Designing a minibinder against aq_450

The target is the UPF0166 protein aq_450 from Aquifex aeolicus.

Target sequence: MRVVKKKLLRIFTSEDESFEGKPFYKYLLERAKERGLEGATVFRAIAGYGKTKEIRKHKLFQLRSSLPVVVEIIDEEEKIKRFLEEIKGKHNGLITLEDVEVIYL

Starting binder sequence: GEEEEDEEIEREMEGVIVRIAHPDVDAAYLEEFLAVISSDPRLMRLAIRAADKVFRLQRANAEGDEDDAAALRSPLTIRLREFLAEWLRRNQ

The two are predicted to dock like this:
């Protein structure tokens, strides 16, 4: 059994956030894969709230509210930092980073 | 100002247009969007601009990925594209 210390990156986005003609969470997955990050997982929330859509002044659409989506990426700190630099300026939502232990059985 | 508001509306519309390609989105979502943009010539103009941008990007993306190609063939995406094309023909 081997234990390795890494970083868990969480990027909080939504079903309707887009970048370059695709959902932002798909962009993140594709970019993480291209950069050789160990893995990425997308979770769709059953409910949630945040500042992006709930505080918009102009309510064009009373459509079903888009649900929150969280993208999780676990890798070496230096790879995570490079990934964050690449997405800098493309996302205004919450991003968190925490320490994790990866267990190899 | 008004230009910044139009840009925000257009970006919001881009999100809607991207989302309708997902299989979890039902026809009611698109029909509400169509009703809203049909109610106001300004919103229709912005929707056409947003759709032109998104469809162009989706075609470019489709060259590199089968999932992105599938987005172009989504029934709701086709429905929107046909709706906008018909509107443009009728309003020349």
């Amino acid at each position: 059994m081997r234990v390795v210390k890494k970083k868990l990156l969480r990027i909080f986005t939504s079903e309707d956030e887009s970048f370059e003609g695709k959902p932002f969470y798909k962009y993140l997955l594709e970019r993480a894969k291209e950069r050789g990050l160990e893995g990425a997982t997308v979770f769709r929330a059953i409910a949630g709230y945040g500042k992006t859509k709930e505080i918009r002044k102009h309510k064009l659409f009373q459509l079903r509210s888009s649900l929150p989506v969280v993208v999780e990426i676990i890798d070496e700190e230096e790879k995570i930092k490079r990934f964050l630099e690449e997405i800098k300026g493309k996302h205004n939502g919450l991003i968190t980073l925490e320490d994790v232990e990866v267990i190899y059985l | 100002g008004e230009e910044e508001e139009d840009e925000e509306i257009e970006r919001e519309m881009e999100g809607v247009i991207v989302r309708i390609a997902h299989p979890d989105v039902d026809a009611a979502y698109l029909e509400e969007f169509l009703a809203v943009i049909s109610s106001d010539p300004r919103l229709m103009r912005l929707a056409i601009r947003a759709a032109d941008k998104v469809f162009r990007l989706q075609r470019a993306n489709a060259e590199g990925d089968e999932d992105d190609a599938a987005a172009l063939r989504s029934p709701l995406t086709i429905r929107l594209r046909e709706f906008l094309a018909e509107w443009l023909r009728r309003n020349q």

Every structure and binding outcome discussed here is a computed prediction, with no measurement behind it.

Round 1 makes the swap L57Y in helix 3 of the starting binder. Its likely effect is that binding gets weaker. Neither version can be placed reliably on the target, so there are no contacts to explain the loss. The starting design remains the template, meaning the best design so far, on which the next swap is made.

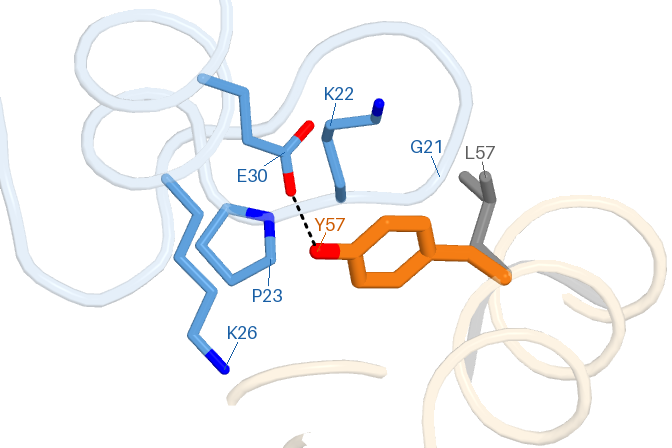
L57Y near target Lys22, Lys26 and Glu30, with the old binder laid onto the new pose, the old side chain gray, the new one orange and target residues blue. Dashes in these pictures mark polar contacts in a single prediction; the text follows the consensus of the predictions, so the two can differ.

Round 2 combines H22W, in a loop, with V36T, in helix 2. The predicted change in binding is an increase. The binder now takes up a defined position: its Trp22 lies against target Lys22, Pro23 and Lys26, and its Thr36 meets target Leu60. A broad indole ring plausibly suits a surface made of proline and the carbon stems of lysines, though neither swap can be credited alone. Both enter the template.

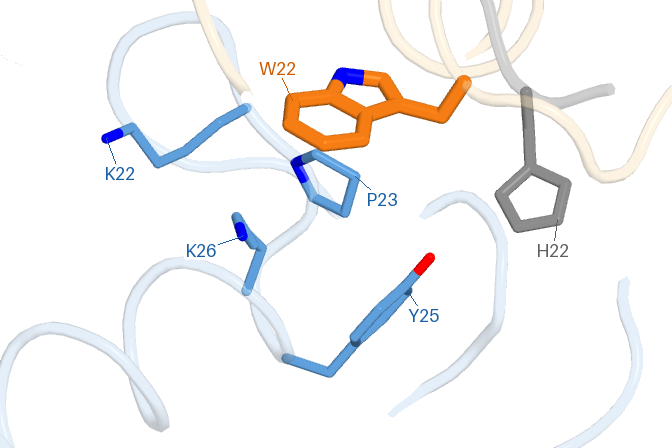
H22W beside target Lys22, Pro23, Tyr25 and Lys26.

Round 3 brings V16L in helix 1, and the computed verdict is neutral for binding. Binder Val16 rests on target Leu63, whereas the leucine rests on target Phe61. Trading one hydrophobic partner for another may explain the tie, although contacts also appear elsewhere, including a salt bridge from binder Arg19 to target Asp16. The template keeps valine.

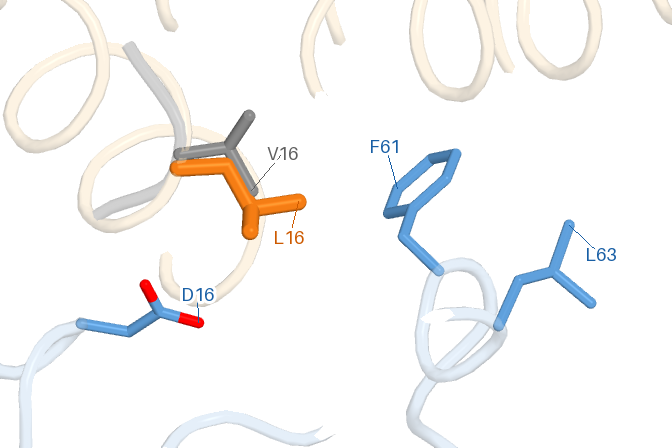
V16L with target Asp16, Phe61 and Leu63.

Round 4 tries E8A, also in helix 1. The likely effect is that binding gets neither stronger nor weaker. Binder Glu8 only grazes target Ile55 and Lys57, and alanine has no lasting contact, so there is probably little to lose. Binder Glu12 gains hydrogen bonds to the backbone of target Leu60 and Phe61, with no net benefit. The swap is dropped.

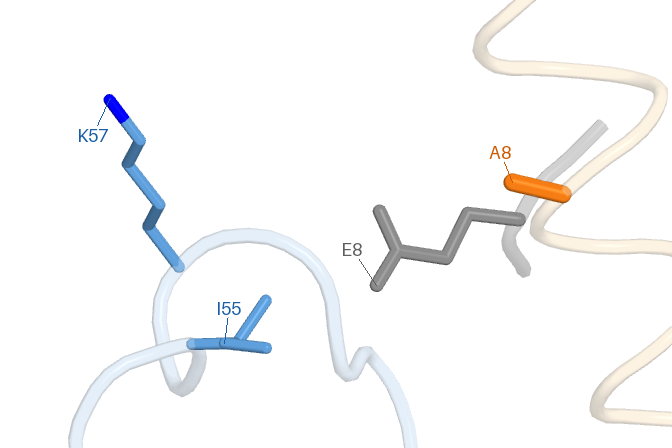
E8A with target Ile55 and Lys57.

Round 5 pairs E8A with N61D in helix 3. The modelled change in binding is a slight decrease. In the template, binder Asn61 hydrogen bonds to the backbone of target Glu20; the variant has no dependable placement. Since E8A alone is neutral, suspicion falls on N61D. Aspartate lacks the amide's hydrogen bond donor and brings negative charge near a glutamate, and either could hurt. The template stands.

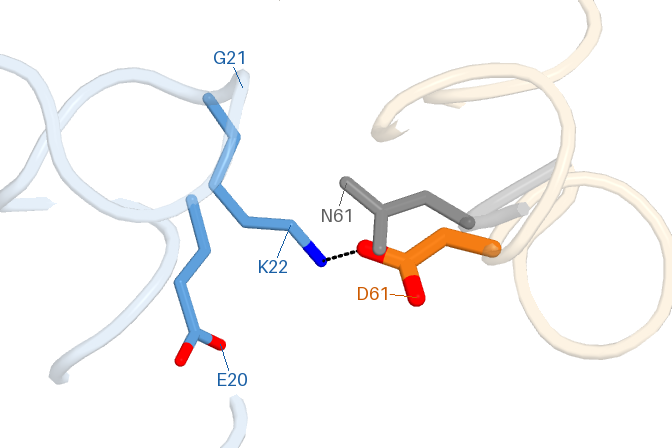
N61D beside target Glu20, Gly21 and Lys22.

Round 6 introduces the loop swap D24E, which is predicted to be neutral for binding. Binder Asp24 forms a salt bridge with target Arg44 while sitting near the like charge of target Glu15. The longer glutamate instead hydrogen bonds to target Tyr25. Elsewhere, binder Arg11 gains a salt bridge to target Glu54 as binder Asp67 loses one to target Lys26. The exchanges seem to cancel, and aspartate stays.

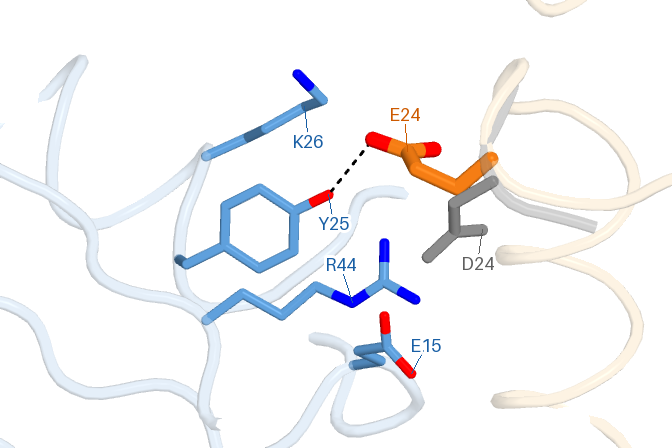
D24E among target Glu15, Tyr25, Lys26 and Arg44.

Round 7 makes D65H in a later loop, and binding likely stays about as strong as before. Binder Asp65 lies near the negative charge of target Glu30, while histidine just brushes target Lys22 and Glu30. Relieving that repulsion seems to be worth little, perhaps because water already screens it. The template is unchanged.

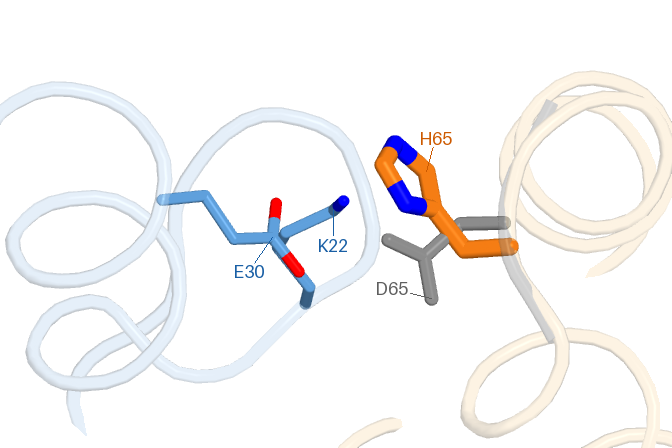
D65H with target Lys22 and Glu30.

Round 8 tests E31S in helix 2. The predicted change in binding is essentially none. Neither glutamate nor serine keeps in touch with the target here, which probably explains the indifference despite some shifting of contacts elsewhere. The binder keeps Glu31.

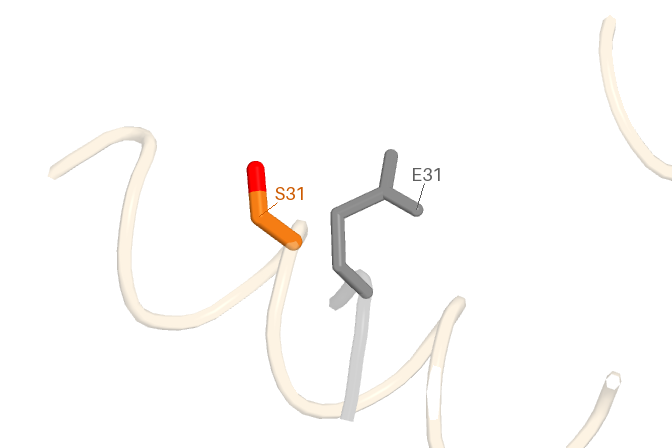
E31S, with no target residue close enough to draw.

Round 9 places D68W in helix 4, and the computed verdict is slightly destabilizing for binding. Binder Asp68 forms a salt bridge with target Lys22 and lies near target Glu30. With tryptophan, the binder's position becomes uncertain. Either the lost charge or the added bulk could be responsible, and the swap is set aside.

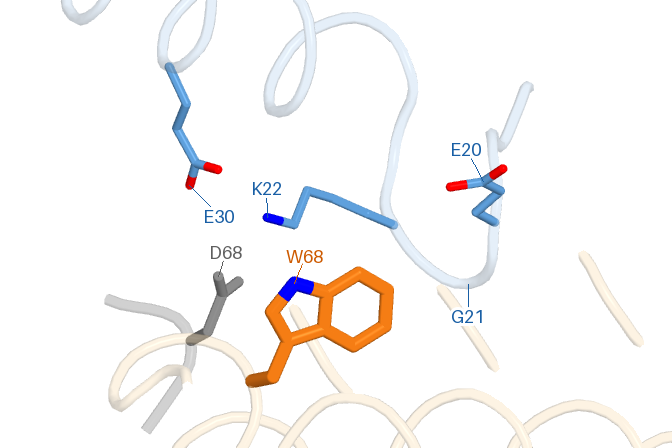
D68W near target Glu20, Gly21, Lys22 and Glu30.

Round 10 tries D68S at the same position. The likely effect is that binding neither strengthens nor weakens. Serine gives up the salt bridge and only skims target Lys22. The bridge therefore looks dispensable, which suggests that tryptophan's trouble is its size. The template retains Asp68.

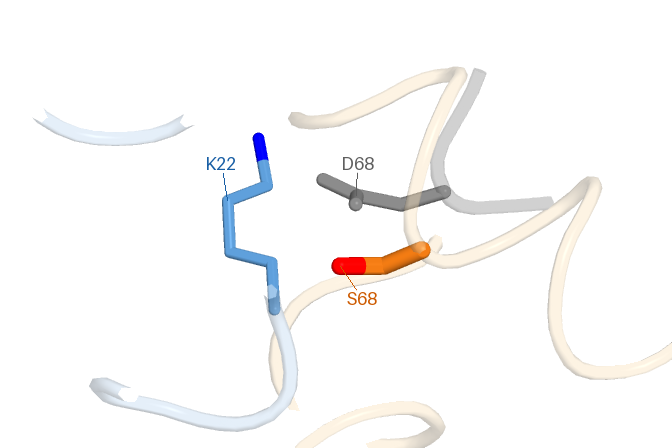
D68S beside target Lys22, with the old binder laid onto the new pose.

Round 11 makes V18Y in helix 1. The expected change in binding is a decrease. Binder Val18 nestles among target Ser18, Gly21, Lys22 and Pro23, while the tyrosine variant finds no reliable arrangement. This target loop probably has room for a compact branched side chain and too little for a phenol ring. Valine stays.

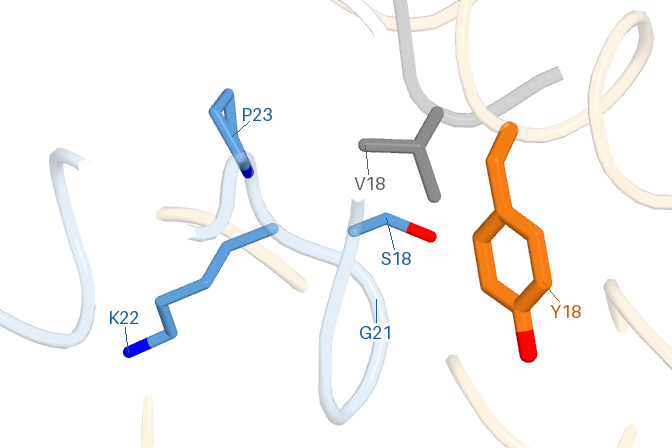
V18Y with target Ser18, Gly21, Lys22 and Pro23.

Round 12 combines the loop swap S39E with L57Y, and the pair is predicted to stabilize binding. Binder position 39 has no persistent target contact before or after. Binder Leu57 lies against target Glu20 and Gly21, whereas Tyr57 reaches target Lys22 and Lys26 and hydrogen bonds to target Glu30. Binder Glu14 also gains hydrogen bonds to target Ser18 and the Gly21 backbone, while binder Asn61 and Asp68 lose their links to target Glu20 and Lys22, respectively.

A ring with a polar tip suits a patch of lysine stems beside a carboxylate. The contrast with round 1 may mean that tyrosine helps only once the binder is seated, but S39E is never tested alone and may contribute. Both swaps join the template.

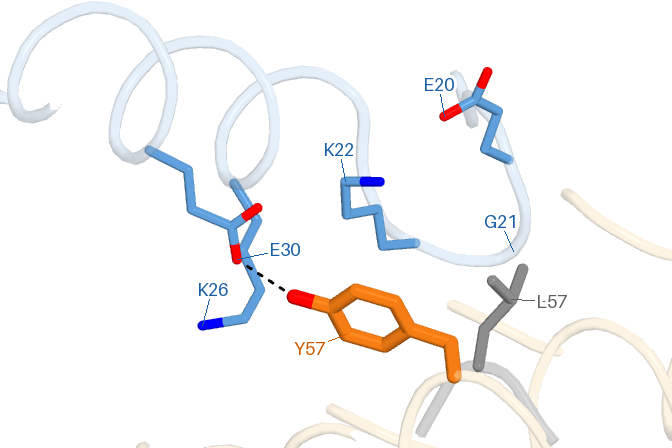
L57Y with target Glu20, Gly21, Lys22, Lys26 and Glu30, the old binder laid onto the new pose.

Round 13 pairs E12Y in helix 1 with D24H. The likely effect is that binding gets much weaker. In the template, binder Glu12 has no stable partner, and binder Asp24 touches target Glu15 and forms a salt bridge with target Arg44. The variant cannot be placed with confidence, so the contacts do not say which swap does the damage. Neither is kept.

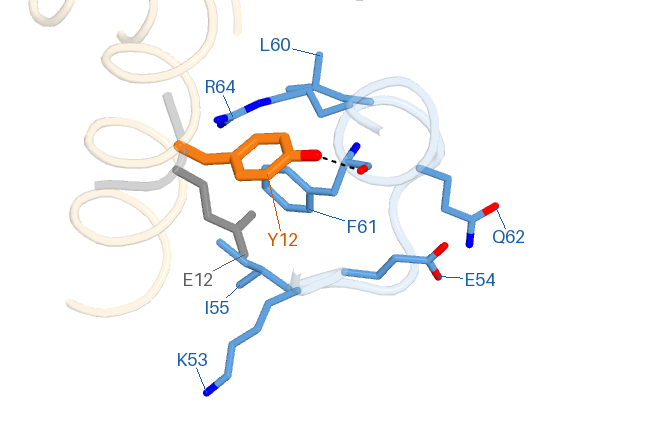
E12Y near target residues including Ile55, Leu60, Phe61 and Gln62.

Round 14 repeats D24E on the current template. The computed change in binding is again about nil. Like aspartate, glutamate pairs with target Arg44 and sits against the like-charged target Glu15. The extra length adds some packing against Arg44 but apparently leaves the balance of attraction and repulsion intact. The template stays as it is.

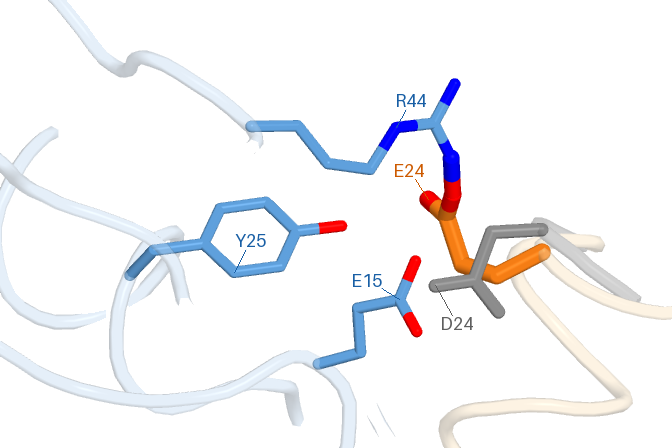
D24E with target Glu15, Tyr25 and Arg44.

Round 15 brings T36Q in helix 2, and the modelled verdict is stabilizing for binding. Binder Thr36 touches target Leu60; glutamine lies along target Phe61 and Gln62 and hydrogen bonds to the Gln62 backbone. Its longer reach and terminal amide plausibly help hold this loop in place. Consistent with that, binder Ile9 now meets target Leu60, and binder Glu12 meets target Lys59 and Phe61. Gln36 enters the template.

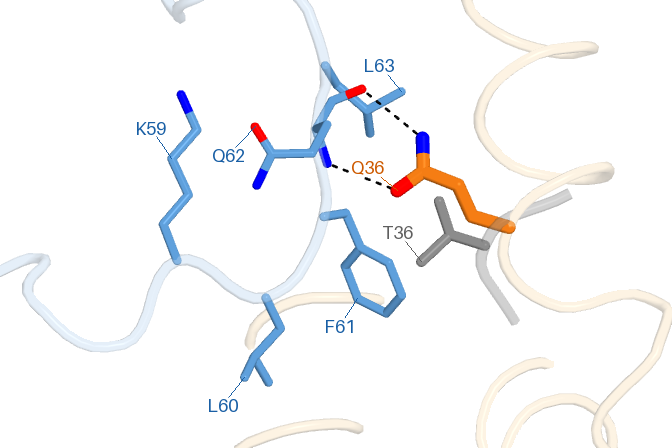
T36Q along target Lys59, Leu60, Phe61, Gln62 and Leu63.

Round 16 combines G15N in helix 1 with D24E, and binding likely gets weaker. Binder Gly15 scarcely reaches target Asp16 and Ser18, while asparagine presses on the first and hydrogen bonds to the second. Binder Glu24 keeps the bridge to target Arg44 and adds a hydrogen bond to target Tyr25. However, binder Glu12 loses its contact with target Lys59 and its bond to the Leu60 backbone, and binder Arg19 loses packing against target Glu15.

Because D24E is neutral on earlier templates, G15N is the likelier cause. A side chain here may shift helix 1, gaining local contacts at the expense of more useful ones. Both swaps are dropped.

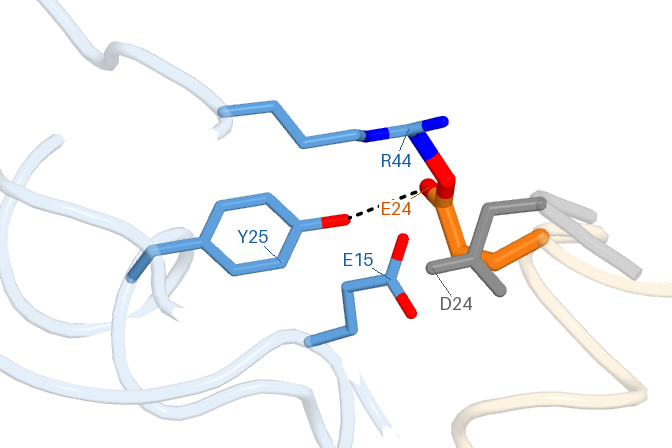
D24E beside target Glu15, Tyr25 and Arg44.

Round 17 tests R19H in helix 1. The predicted change in binding is a large decrease. Binder Arg19 forms a salt bridge with target Glu15, touches target Asp16 and Ser66, and hydrogen bonds to the backbone of target Arg64 and Ser65, tying two target loops together. Histidine hydrogen bonds to target Glu15 and still touches Asp16, but loses the salt bridge and the second loop. It is probably too short and too weakly charged for the job. Arginine stays.

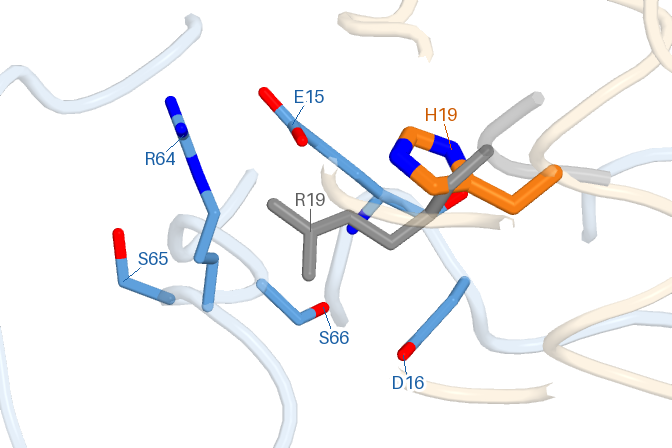
R19H among target Glu15, Asp16, Arg64, Ser65 and Ser66.

Round 18 makes D24H alone, and the computed verdict is stabilizing for binding. Binder Asp24 has its salt bridge to target Arg44 at the cost of lying near target Glu15. Histidine fits against target Glu15, Tyr25 and Arg44 and hydrogen bonds to the latter two. A mostly neutral polar ring plausibly suits this mixed-charge site better than either acid. The result points to E12Y as the problem in round 13, although the template has changed since then. His24 is kept.

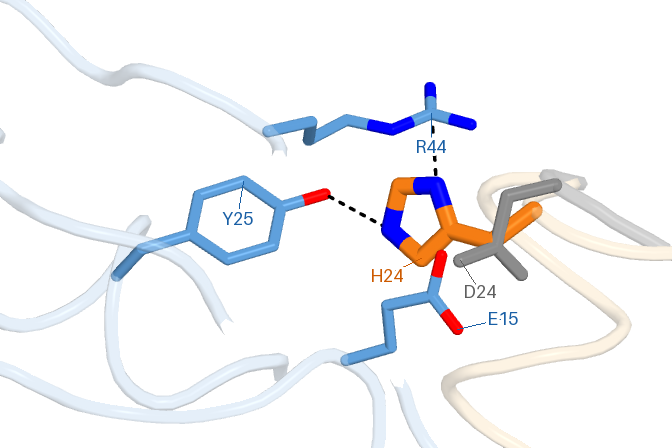
D24H with target Glu15, Tyr25 and Arg44.

The round 18 design is the best overall, differing from the start by H22W, D24H, V36Q, S39E and L57Y. It is predicted to bind far better than the start, with moderate confidence in the modelled interface.

Final binder sequence: GEEEEDEEIEREMEGVIVRIAWPHVDAAYLEEFLAQISEDPRLMRLAIRAADKVFRYQRANAEGDEDDAAALRSPLTIRLREFLAEWLRRNQ

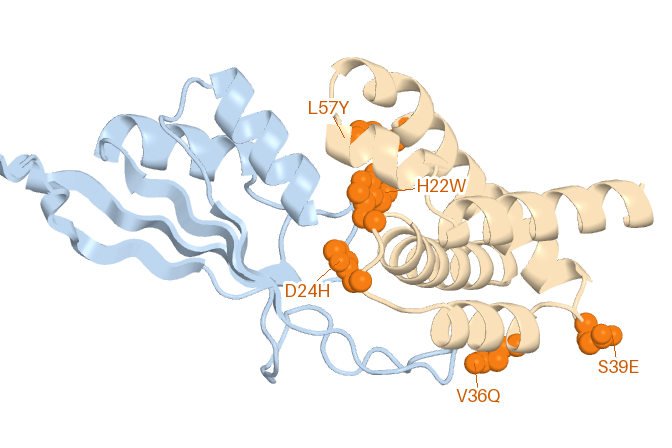
The whole final complex, with the target pale blue, the binder pale orange and side chains that differ from the start as orange spheres.

The predictions favor a binder that grips two target regions, one from Glu15 to Glu30 and the other from Lys59 to Ser66, with a long, positive arginine at binder position 19 spanning them. On the first region, they favor aromatic rings at binder positions 22 and 57 against target Lys22 and Lys26, though each arrives with a second swap. They also favor a compact valine at binder position 18 and a hydrogen-bonding histidine at 24. On the second region, they favor a glutamine at binder position 36 that reaches the target backbone, while hydrophobic binder residues Ile9, Met13, Val16, Tyr29, Phe33 and Ile37 cover target Leu60, Phe61 and Leu63.

The swaps tried singly at binder positions 8, 16, 31 and 65 make little predicted difference. The predictions argue against replacing binder Arg19 with histidine and against bulky rings at 18 or, more mildly, 68. Less certainly, they also disfavor tyrosine at 12, asparagine in place of Gly15, and aspartate at 61.